# An antibody Fv against a Nonomuraea cupredoxin domain

The starting design was an antibody Fv with its heavy and light chains side by side on the target, a cupredoxin domain-containing protein from an unclassified Nonomuraea. All structures and binding changes here came from computation, with nothing measured in the lab.

Target: MINVTVNEFSFVIAKRDLAAGTYTFMIDNVGSAPHAMALEGPAVGTQQSDVVDGGKQTEWTVTLQAGTYEVWCPVGNHRAQGMETTLTVK

Starting design: VH: EVQLVESGGGLVQPGGSLRLSCAASGFTLSSYNIHWVRQAPGKGLEWVARITVGDDVTNYADSVKGRFTISADTSKNTAYLQMNSLRAEDTAVYYCARFLTTRSSDGLGYWGQGTLVTVSS VL: DIQMTQSPSSLSASVGDRVTITCRASQDIYWALAWYQQKPGKAPKLLIYSADRLQSGVPSRFSGSGSGTDFTLTISSLQPEDFATYYCQQKLREPYTFGQGTKVEIK

Predicted structure:
Amino acid sequence: MINVTVNEFSFVIAKRDLAAGTYTFMIDNVGSAPHAMALEGPAVGTQQSDVVDGGKQTEWTVTLQAGTYEVWCPVGNHRAQGMETTLTVK
Amino acid sequence: EVQLVESGGGLVQPGGSLRLSCAASGFTLSSYNIHWVRQAPGKGLEWVARITVGDDVTNYADSVKGRFTISADTSKNTAYLQMNSLRAEDTAVYYCARFLTTRSSDGLGYWGQGTLVTVSS
Amino acid sequence: DIQMTQSPSSLSASVGDRVTITCRASQDIYWALAWYQQKPGKAPKLLIYSADRLQSGVPSRFSGSGSGTDFTLTISSLQPEDFATYYCQQKLREPYTFGQGTKVEIK
Repeated sequence: MINVTVNEFSFVIAKRDLAAGTYTFMIDNVGSAPHAMALEGPAVGTQQSDVVDGGKQTEWTVTLQAGTYEVWCPVGNHRAQGMETTLTVK
Repeated sequence: EVQLVESGGGLVQPGGSLRLSCAASGFTLSSYNIHWVRQAPGKGLEWVARITVGDDVTNYADSVKGRFTISADTSKNTAYLQMNSLRAEDTAVYYCARFLTTRSSDGLGYWGQGTLVTVSS
Repeated sequence: DIQMTQSPSSLSASVGDRVTITCRASQDIYWALAWYQQKPGKAPKLLIYSADRLQSGVPSRFSGSGSGTDFTLTISSLQPEDFATYYCQQKLREPYTFGQGTKVEIK
């Protein structure tokens, strides 16, 4: 299980380096706006979590193969506001 | 070149009000969060407030909540800190600051020079 | 709120010394930590972000390490221009609290 802290407009993913495997992301929205976590990589088309309202939490289970993944918030224009990062899986 | 310039500091009596300005150049304010950080004389740094300019979403430190209001005027590329009901403990140099990029995982990479607010009876 | 505690509050060192400053968070902040340098009468200057990433234009003698609750700023060989006050700041959640500062003085 990996903690992911989100707010306006960032992700803090608790581990920056992952091995291939199945992970449960605990998404904690410490901001006030709704946020979600979307992810896309070499063996995975676009997937996303449920939307998490400010002050709430959700869990999201994803299987990751080796590769570099794009991670962003798909809510509104949050990606354009800078709510994106990358995740490296080896 | 990214620059932030604060103005509006001065001497004010307890209970008074001041408005600080943070004039931005070298970037468009509407794409960024603007933060205010203060430093009392001889003391450390204290985060005060943040505005997400595009959405006008704000947050405040508990020590100033209800008394300070952060805002922005995108037509002037300027952020503001309206300070009401000022107290002696609000005496500080006030800085405006911005993250290095729109990704808020970076640190505060751009700072103004600061403007001094003195609250004295 | 997340409290940040720096140690030591001050230190004296000579040019060429290796200096370490520590910062402890009251809860896990993973890697969401920045380090700043501040000289008298000047605004703070970002040195390190994301715990261990060196800001552009900052000399390589500065480095950051740590994760979770315990973080360290290291100056490998202190230079005359490095005498300043240093602050850590957690960047996990608002309010983005700072440590109380560490003043580095000439011995």

Numbering runs sequentially along each chain, without an antibody scheme.

The light chain lay across the target's strands. Light Tyr30, Trp31, Ala32 and Leu92 surrounded target Val12, and light Asp52 formed a salt bridge with target Arg16. The heavy chain met a neighboring loop, where heavy Asn33 and Arg50 held target Glu8 and heavy Thr52 rested on target Phe9.

Each variant was built on the best design so far, the reference, and compared with it.

## The light-chain loops and their heavy-chain neighbors

The first variant combined heavy Ser31Leu with light Ala32Pro and Arg93Lys. Its predicted hold on the target was neither firmer nor looser than the reference's. Light Pro32 still sat against target Val12, and light Lys93, long and positive like arginine, still leaned on target Val30. New hydrogen bonds, including one from the heavy Leu31 backbone to target Gln81, brought no clear benefit.

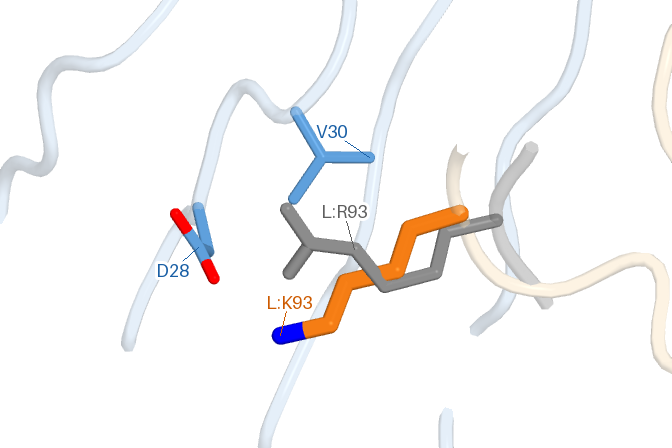
Light Arg93Lys near target Asp28 and Val30, with the old side chain gray, the new one orange and target residues blue. Here and below, any dashes link polar atoms that lie close in one sampled model; the text counts only contacts that most of the models share.

With light Asp52Ser and Arg93Tyr, the Fv was predicted to perform far worse than the reference. No reliable pose emerged. Serine lacks the charge that paired light Asp52 with target Arg16, and tyrosine put a rigid ring where a flexible arginine had met target Val30. Either could have been responsible.

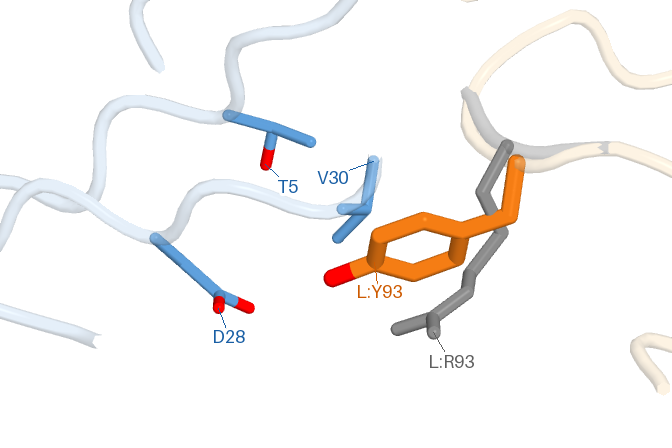
Light Arg93Tyr laid onto the reference pose, with target Thr5, Asp28 and Val30.

For heavy Arg50His plus light Arg93Trp, the model indicated severely impaired binding. It could not place the Fv with confidence. Histidine is too short and usually too weakly charged to reproduce heavy Arg50's salt bridge with target Glu8. Light position 93 had again received an aromatic ring, making bulk beside target Val30 a suspect, though an unproven one.

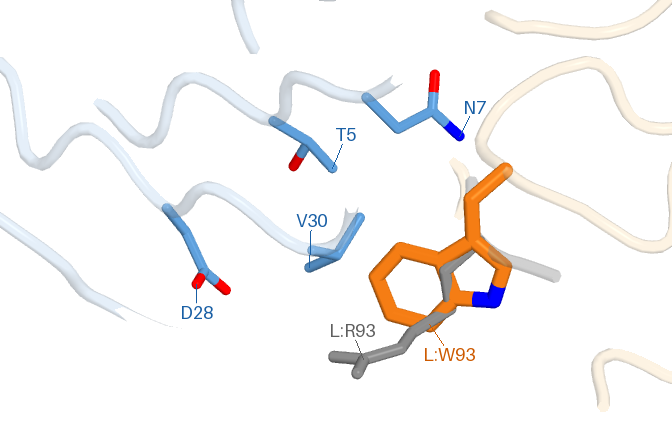
Light Arg93Trp with target Thr5, Asn7, Asp28 and Val30.

According to the model, heavy Ser31Asp with light Trp31Lys and Leu92Tyr sharply decreased binding. The pose was uncertain. Light Trp31 had covered target Val12 and Arg16 and hydrogen-bonded to the backbone of target Ile13. Lysine offered no ring and brought positive charge toward that arginine. Tyrosine may also have crowded light Leu92's place against target Thr5 and Val12, while heavy Ser31 had only grazed the target.

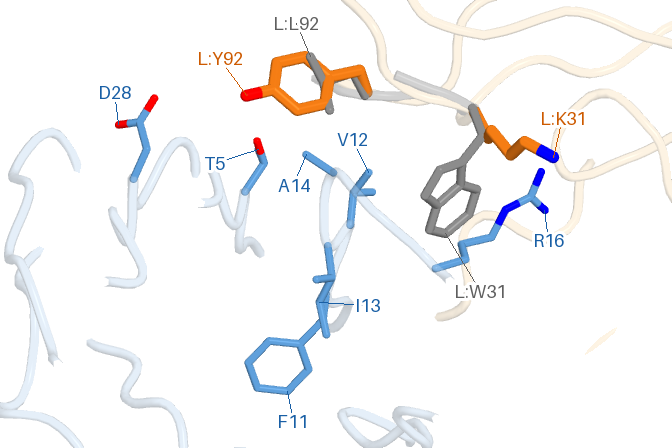
Light Leu92Tyr and Trp31Lys laid onto the reference pose, with target residues including Thr5, Val12, Ile13 and Arg16.

Heavy Thr102Ser and light Tyr30Phe left predicted binding flat. Light Phe30 gave up the hydrogen bond to target Asn3 but kept its ring against target Asn3, Val12 and Ala14, suggesting that the hydroxyl was dispensable. Heavy position 102 remained at the fringe, near target Gln81 and Gly82.

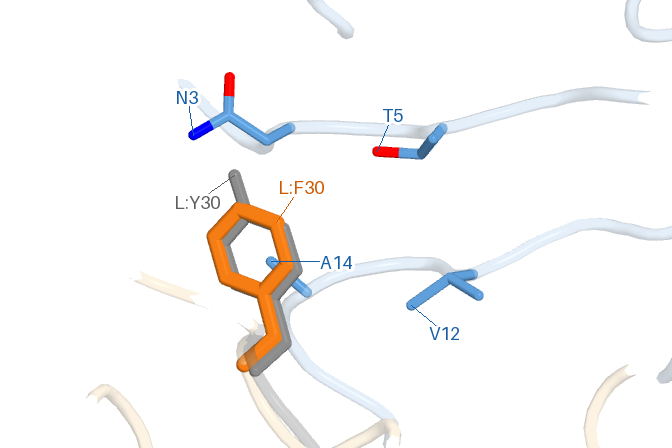
Light Tyr30Phe with target Asn3, Thr5, Val12 and Ala14.

Heavy Arg103His with light Trp31Val made the modelled hold much looser. There was no dependable pose to inspect. Heavy Arg103 had only brushed target Gly82 and Glu84, so the tryptophan was the likelier loss. Valine is hydrophobic, but cannot span target Val12 and Arg16 or donate a side-chain hydrogen bond. None of these variants was kept.

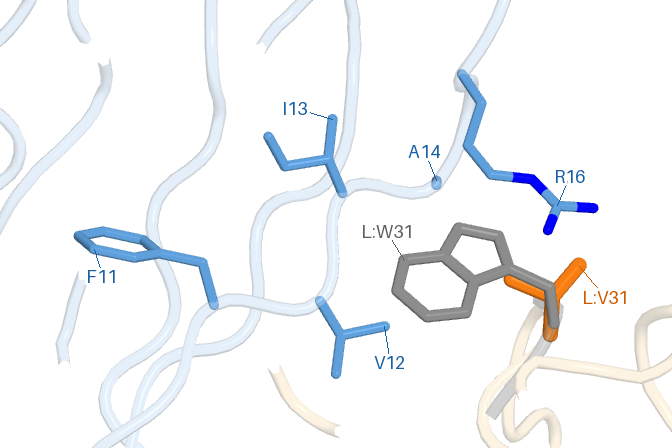
Light Trp31Val with target Phe11, Val12, Ile13, Ala14 and Arg16.

## Heavy CDR-H2 and the target's Phe9 loop

The variant with heavy Thr52Val and Val57Ile was predicted to perform better than the reference, and replaced it. Swapping threonine's hydroxyl for a methyl gave heavy Val52 a fully nonpolar side chain, which lay against target Glu8 as well as Phe9. The longer heavy Ile57 lightly touched target Glu8 and Ala33 in addition to Ser32. A snugger hydrophobic fit plausibly helped, though the mutations were not tested separately.

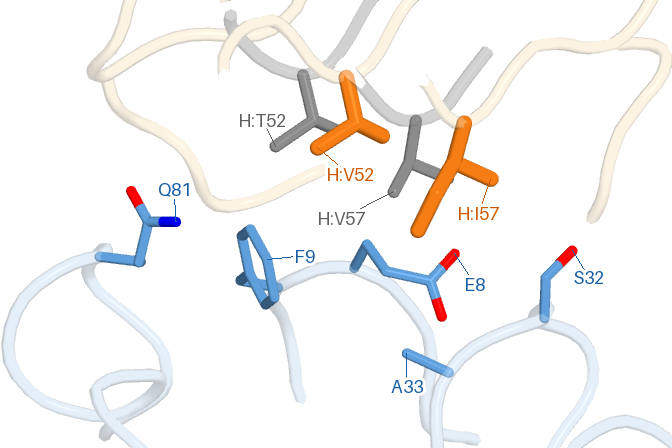
Heavy Thr52Val and Val57Ile with target Glu8, Phe9, Ser32, Ala33 and Gln81.

For heavy Gly54Ser, Asp55Glu and Thr101Glu, the model indicated improved binding, and this became the new reference. Heavy Ser54 hydrogen-bonded to target Gln81, where glycine had made no lasting contact. Heavy Glu55, a carbon longer than aspartate, turned glancing contacts into packing against target Phe9 and a hydrogen bond to Gln81, whose amide can both donate and accept. Heavy Ile57 also settled against target Glu8. Heavy position 101 had no steady contact before or after, pointing to CDR-H2 as the likelier source of the gain.

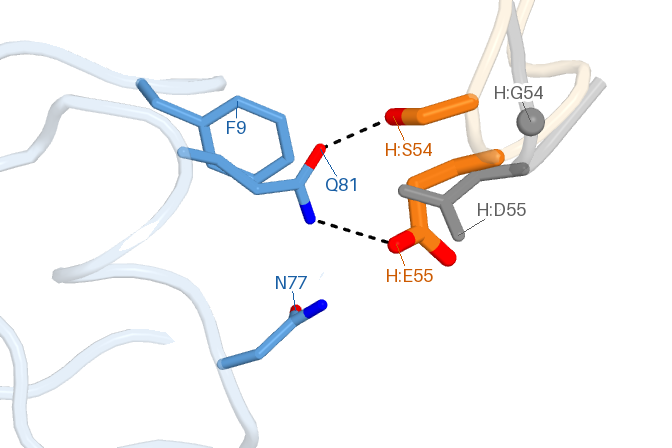
Heavy Asp55Glu and Gly54Ser with target Phe9, Asn77 and Gln81.

## Heavy CDR-H3 and the surrounding loops

According to the model, heavy Ser104Asp and Asp106Gly left binding essentially unaffected. Heavy Ser104 had hydrogen-bonded to target Ser10 at the start, but no longer did so in this reference. Neither position engaged the target consistently before or after mutation, which probably explains why moving the negative charge mattered so little.

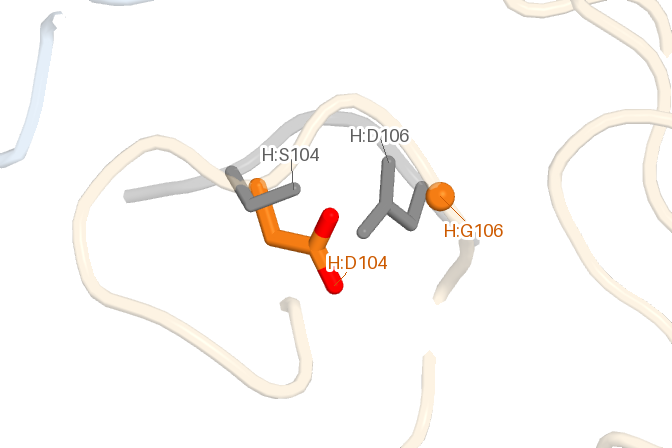
Heavy Ser104Asp and Asp106Gly, with no target residue close enough to be drawn.

With heavy Ser54Thr and Arg103Gly, computed binding stayed level. Heavy Thr54 retained a hydroxyl and the hydrogen bond to target Gln81. Heavy Arg103 had by now come to lie against target Phe9 and Gln81, bonding to the latter's backbone, whereas glycine only skimmed them. The contacts did not explain why that loss cost so little.

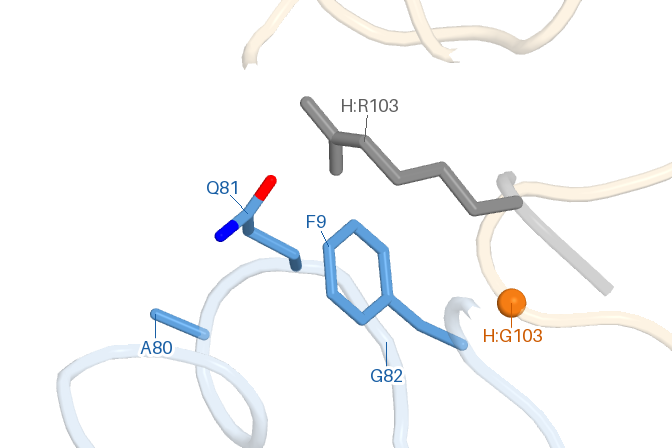
Heavy Arg103Gly with target Phe9, Ala80, Gln81 and Gly82.

Heavy Ile57Glu with light Ser50Thr and Asp52Asn gave a far looser predicted hold. No trustworthy pose was found. Heavy Glu57 put a negative charge where isoleucine had touched target Glu8, inviting repulsion. Light Asn52 removed the charge facing target Arg16, and light Thr50 added a branch at a residue whose backbone bonded to that arginine. Any of these could have contributed.

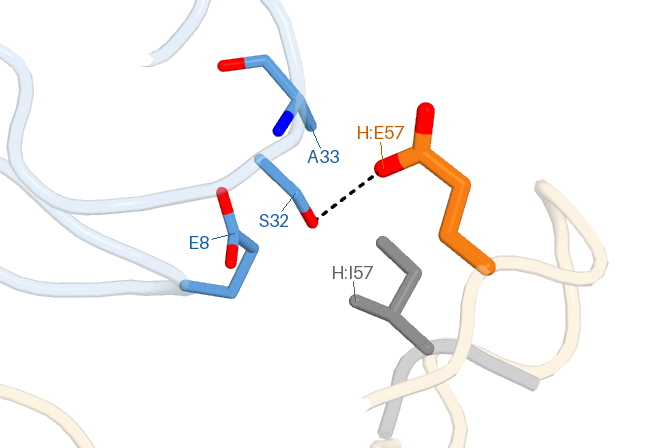
Heavy Ile57Glu with target Glu8, Ser32 and Ala33.

Heavy Val53Pro, Ser104Asp and Asp106Gly together performed on a par with the reference in the prediction. Heavy Asp104 came just within reach of target Asn7 and Ser10. Heavy positions 53 and 106 still had no stable contact, and CDR-H2 apparently tolerated the stiffer proline.

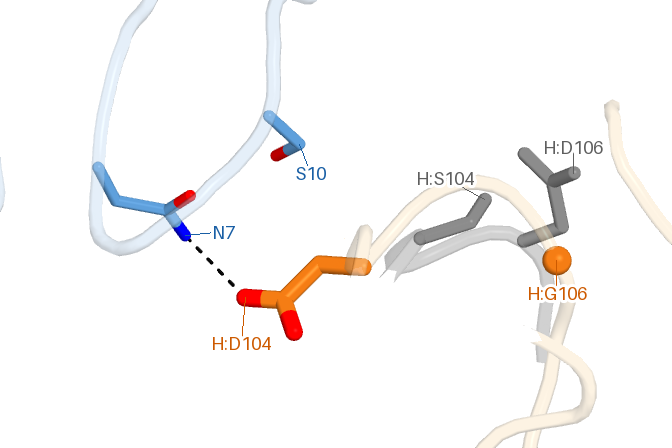
Heavy Ser104Asp and Asp106Gly near target Asn7 and Ser10, with the old binder laid onto the new pose.

For heavy Leu29Ile in CDR-H1 with heavy Ser104Asp, the model indicated unaltered binding. Neither site held the target before or after, and exchanging leucine for its isomer was conservative. Heavy Ile57 picked up contact with target Ser32, to no evident advantage.

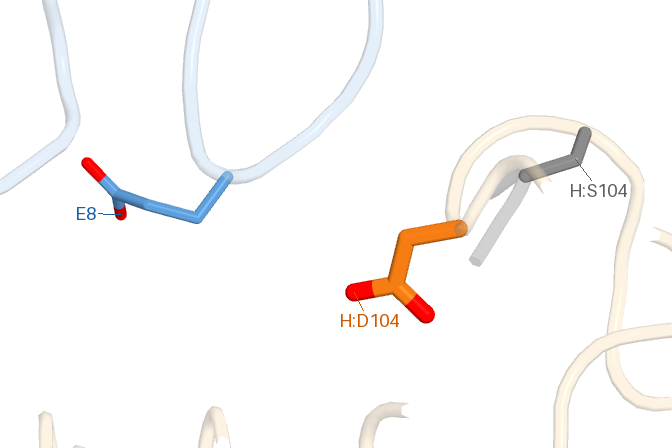
Heavy Ser104Asp with target Glu8.

According to the model, heavy Arg50Asn, Asp56Gly and Ser104Asp made little difference to binding. Heavy Arg50's original salt bridge was already absent from the reference, so there was apparently little to lose. Heavy position 56 stayed out of steady contact, and heavy Asp104 only brushed target Ser10 and Thr85. Heavy Glu55 lost its bond to target Gln81, and light Arg93 lost a salt bridge it had acquired with target Asp28, suggesting that neither was essential.

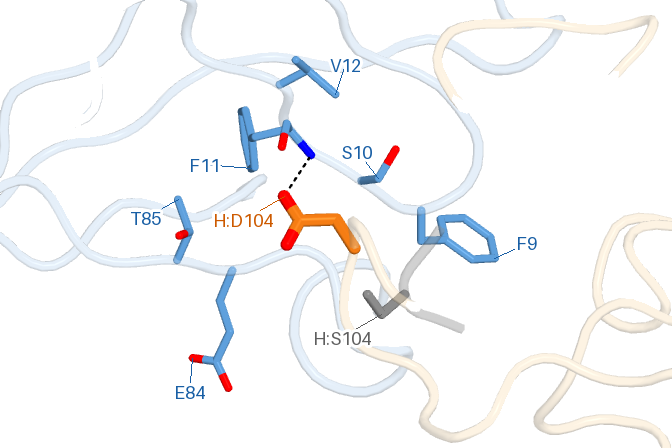
Heavy Ser104Asp with target residues including Phe9, Ser10, Glu84 and Thr85.

## Heavy CDR-H1 and light CDR-L3

With heavy Asn33Ser and light Leu92Val, predicted binding fell steeply. Both side chains were shorter. Heavy Ser33 lost asparagine's hydrogen bond to the backbone of target Glu8, and light Val92 still met target Thr5 but no longer reached Val12. Heavy Glu55's bond to target Gln81 also vanished, but the previous variant had tolerated that, making the shortened side chains the likelier cause.

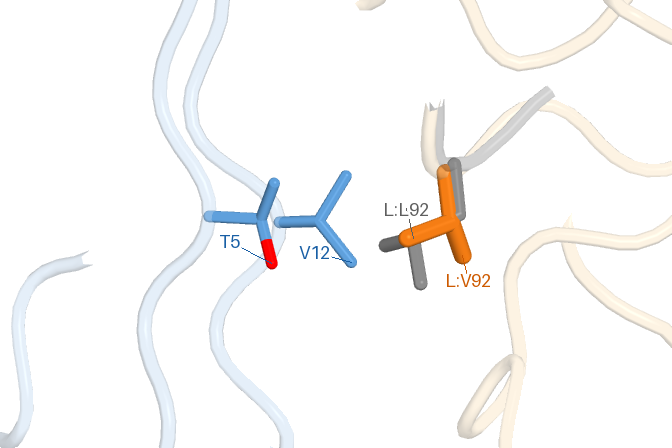
Light Leu92Val with target Thr5 and Val12.

## The whole interface

The best design carried heavy Thr52Val, Gly54Ser, Asp55Glu, Val57Ile and Thr101Glu, with the light chain unchanged. It was predicted to bind far better than the start, with a confidently modelled interface.

Final design: VH: EVQLVESGGGLVQPGGSLRLSCAASGFTLSSYNIHWVRQAPGKGLEWVARIVVSEDITNYADSVKGRFTISADTSKNTAYLQMNSLRAEDTAVYYCARFLETRSSDGLGYWGQGTLVTVSS VL: DIQMTQSPSSLSASVGDRVTITCRASQDIYWALAWYQQKPGKAPKLLIYSADRLQSGVPSRFSGSGSGTDFTLTISSLQPEDFATYYCQQKLREPYTFGQGTKVEIK

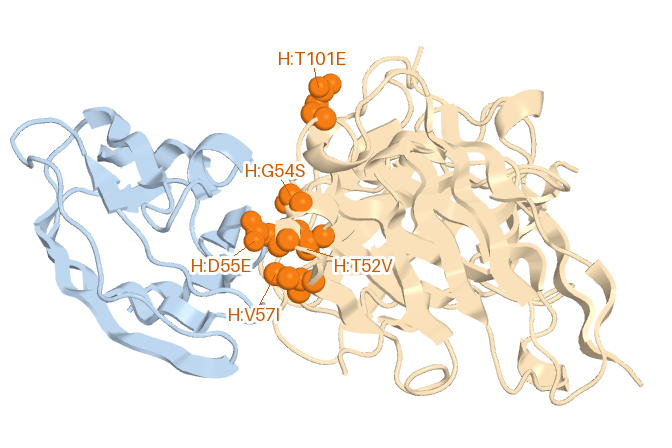
The final complex, with the target pale blue, the binder pale orange and side chains that differ from the start as orange spheres.

Around target Val12, the predictions favored broad nonpolar cover: an aromatic ring at light 30, tryptophan at light 31, a compact residue at light 32 and leucine at light 92. They also favored aspartate at light 52, facing target Arg16, and a long, flexible positive residue at light 93, beside target Val30.

Around target Glu8 and Phe9, they favored asparagine at heavy 33 to reach the backbone and branched hydrophobic residues at heavy 52 and 57. A small hydroxyl side chain at heavy 54 and glutamate at heavy 55 suited target Gln81. The tested CDR-H3 positions appeared more forgiving.

The changes to avoid, all inferred from combined mutations, were replacing light Trp31, neutralizing light Asp52, resizing light Leu92, shortening heavy Asn33, and putting an aromatic ring at light 93 or an acid at heavy 57.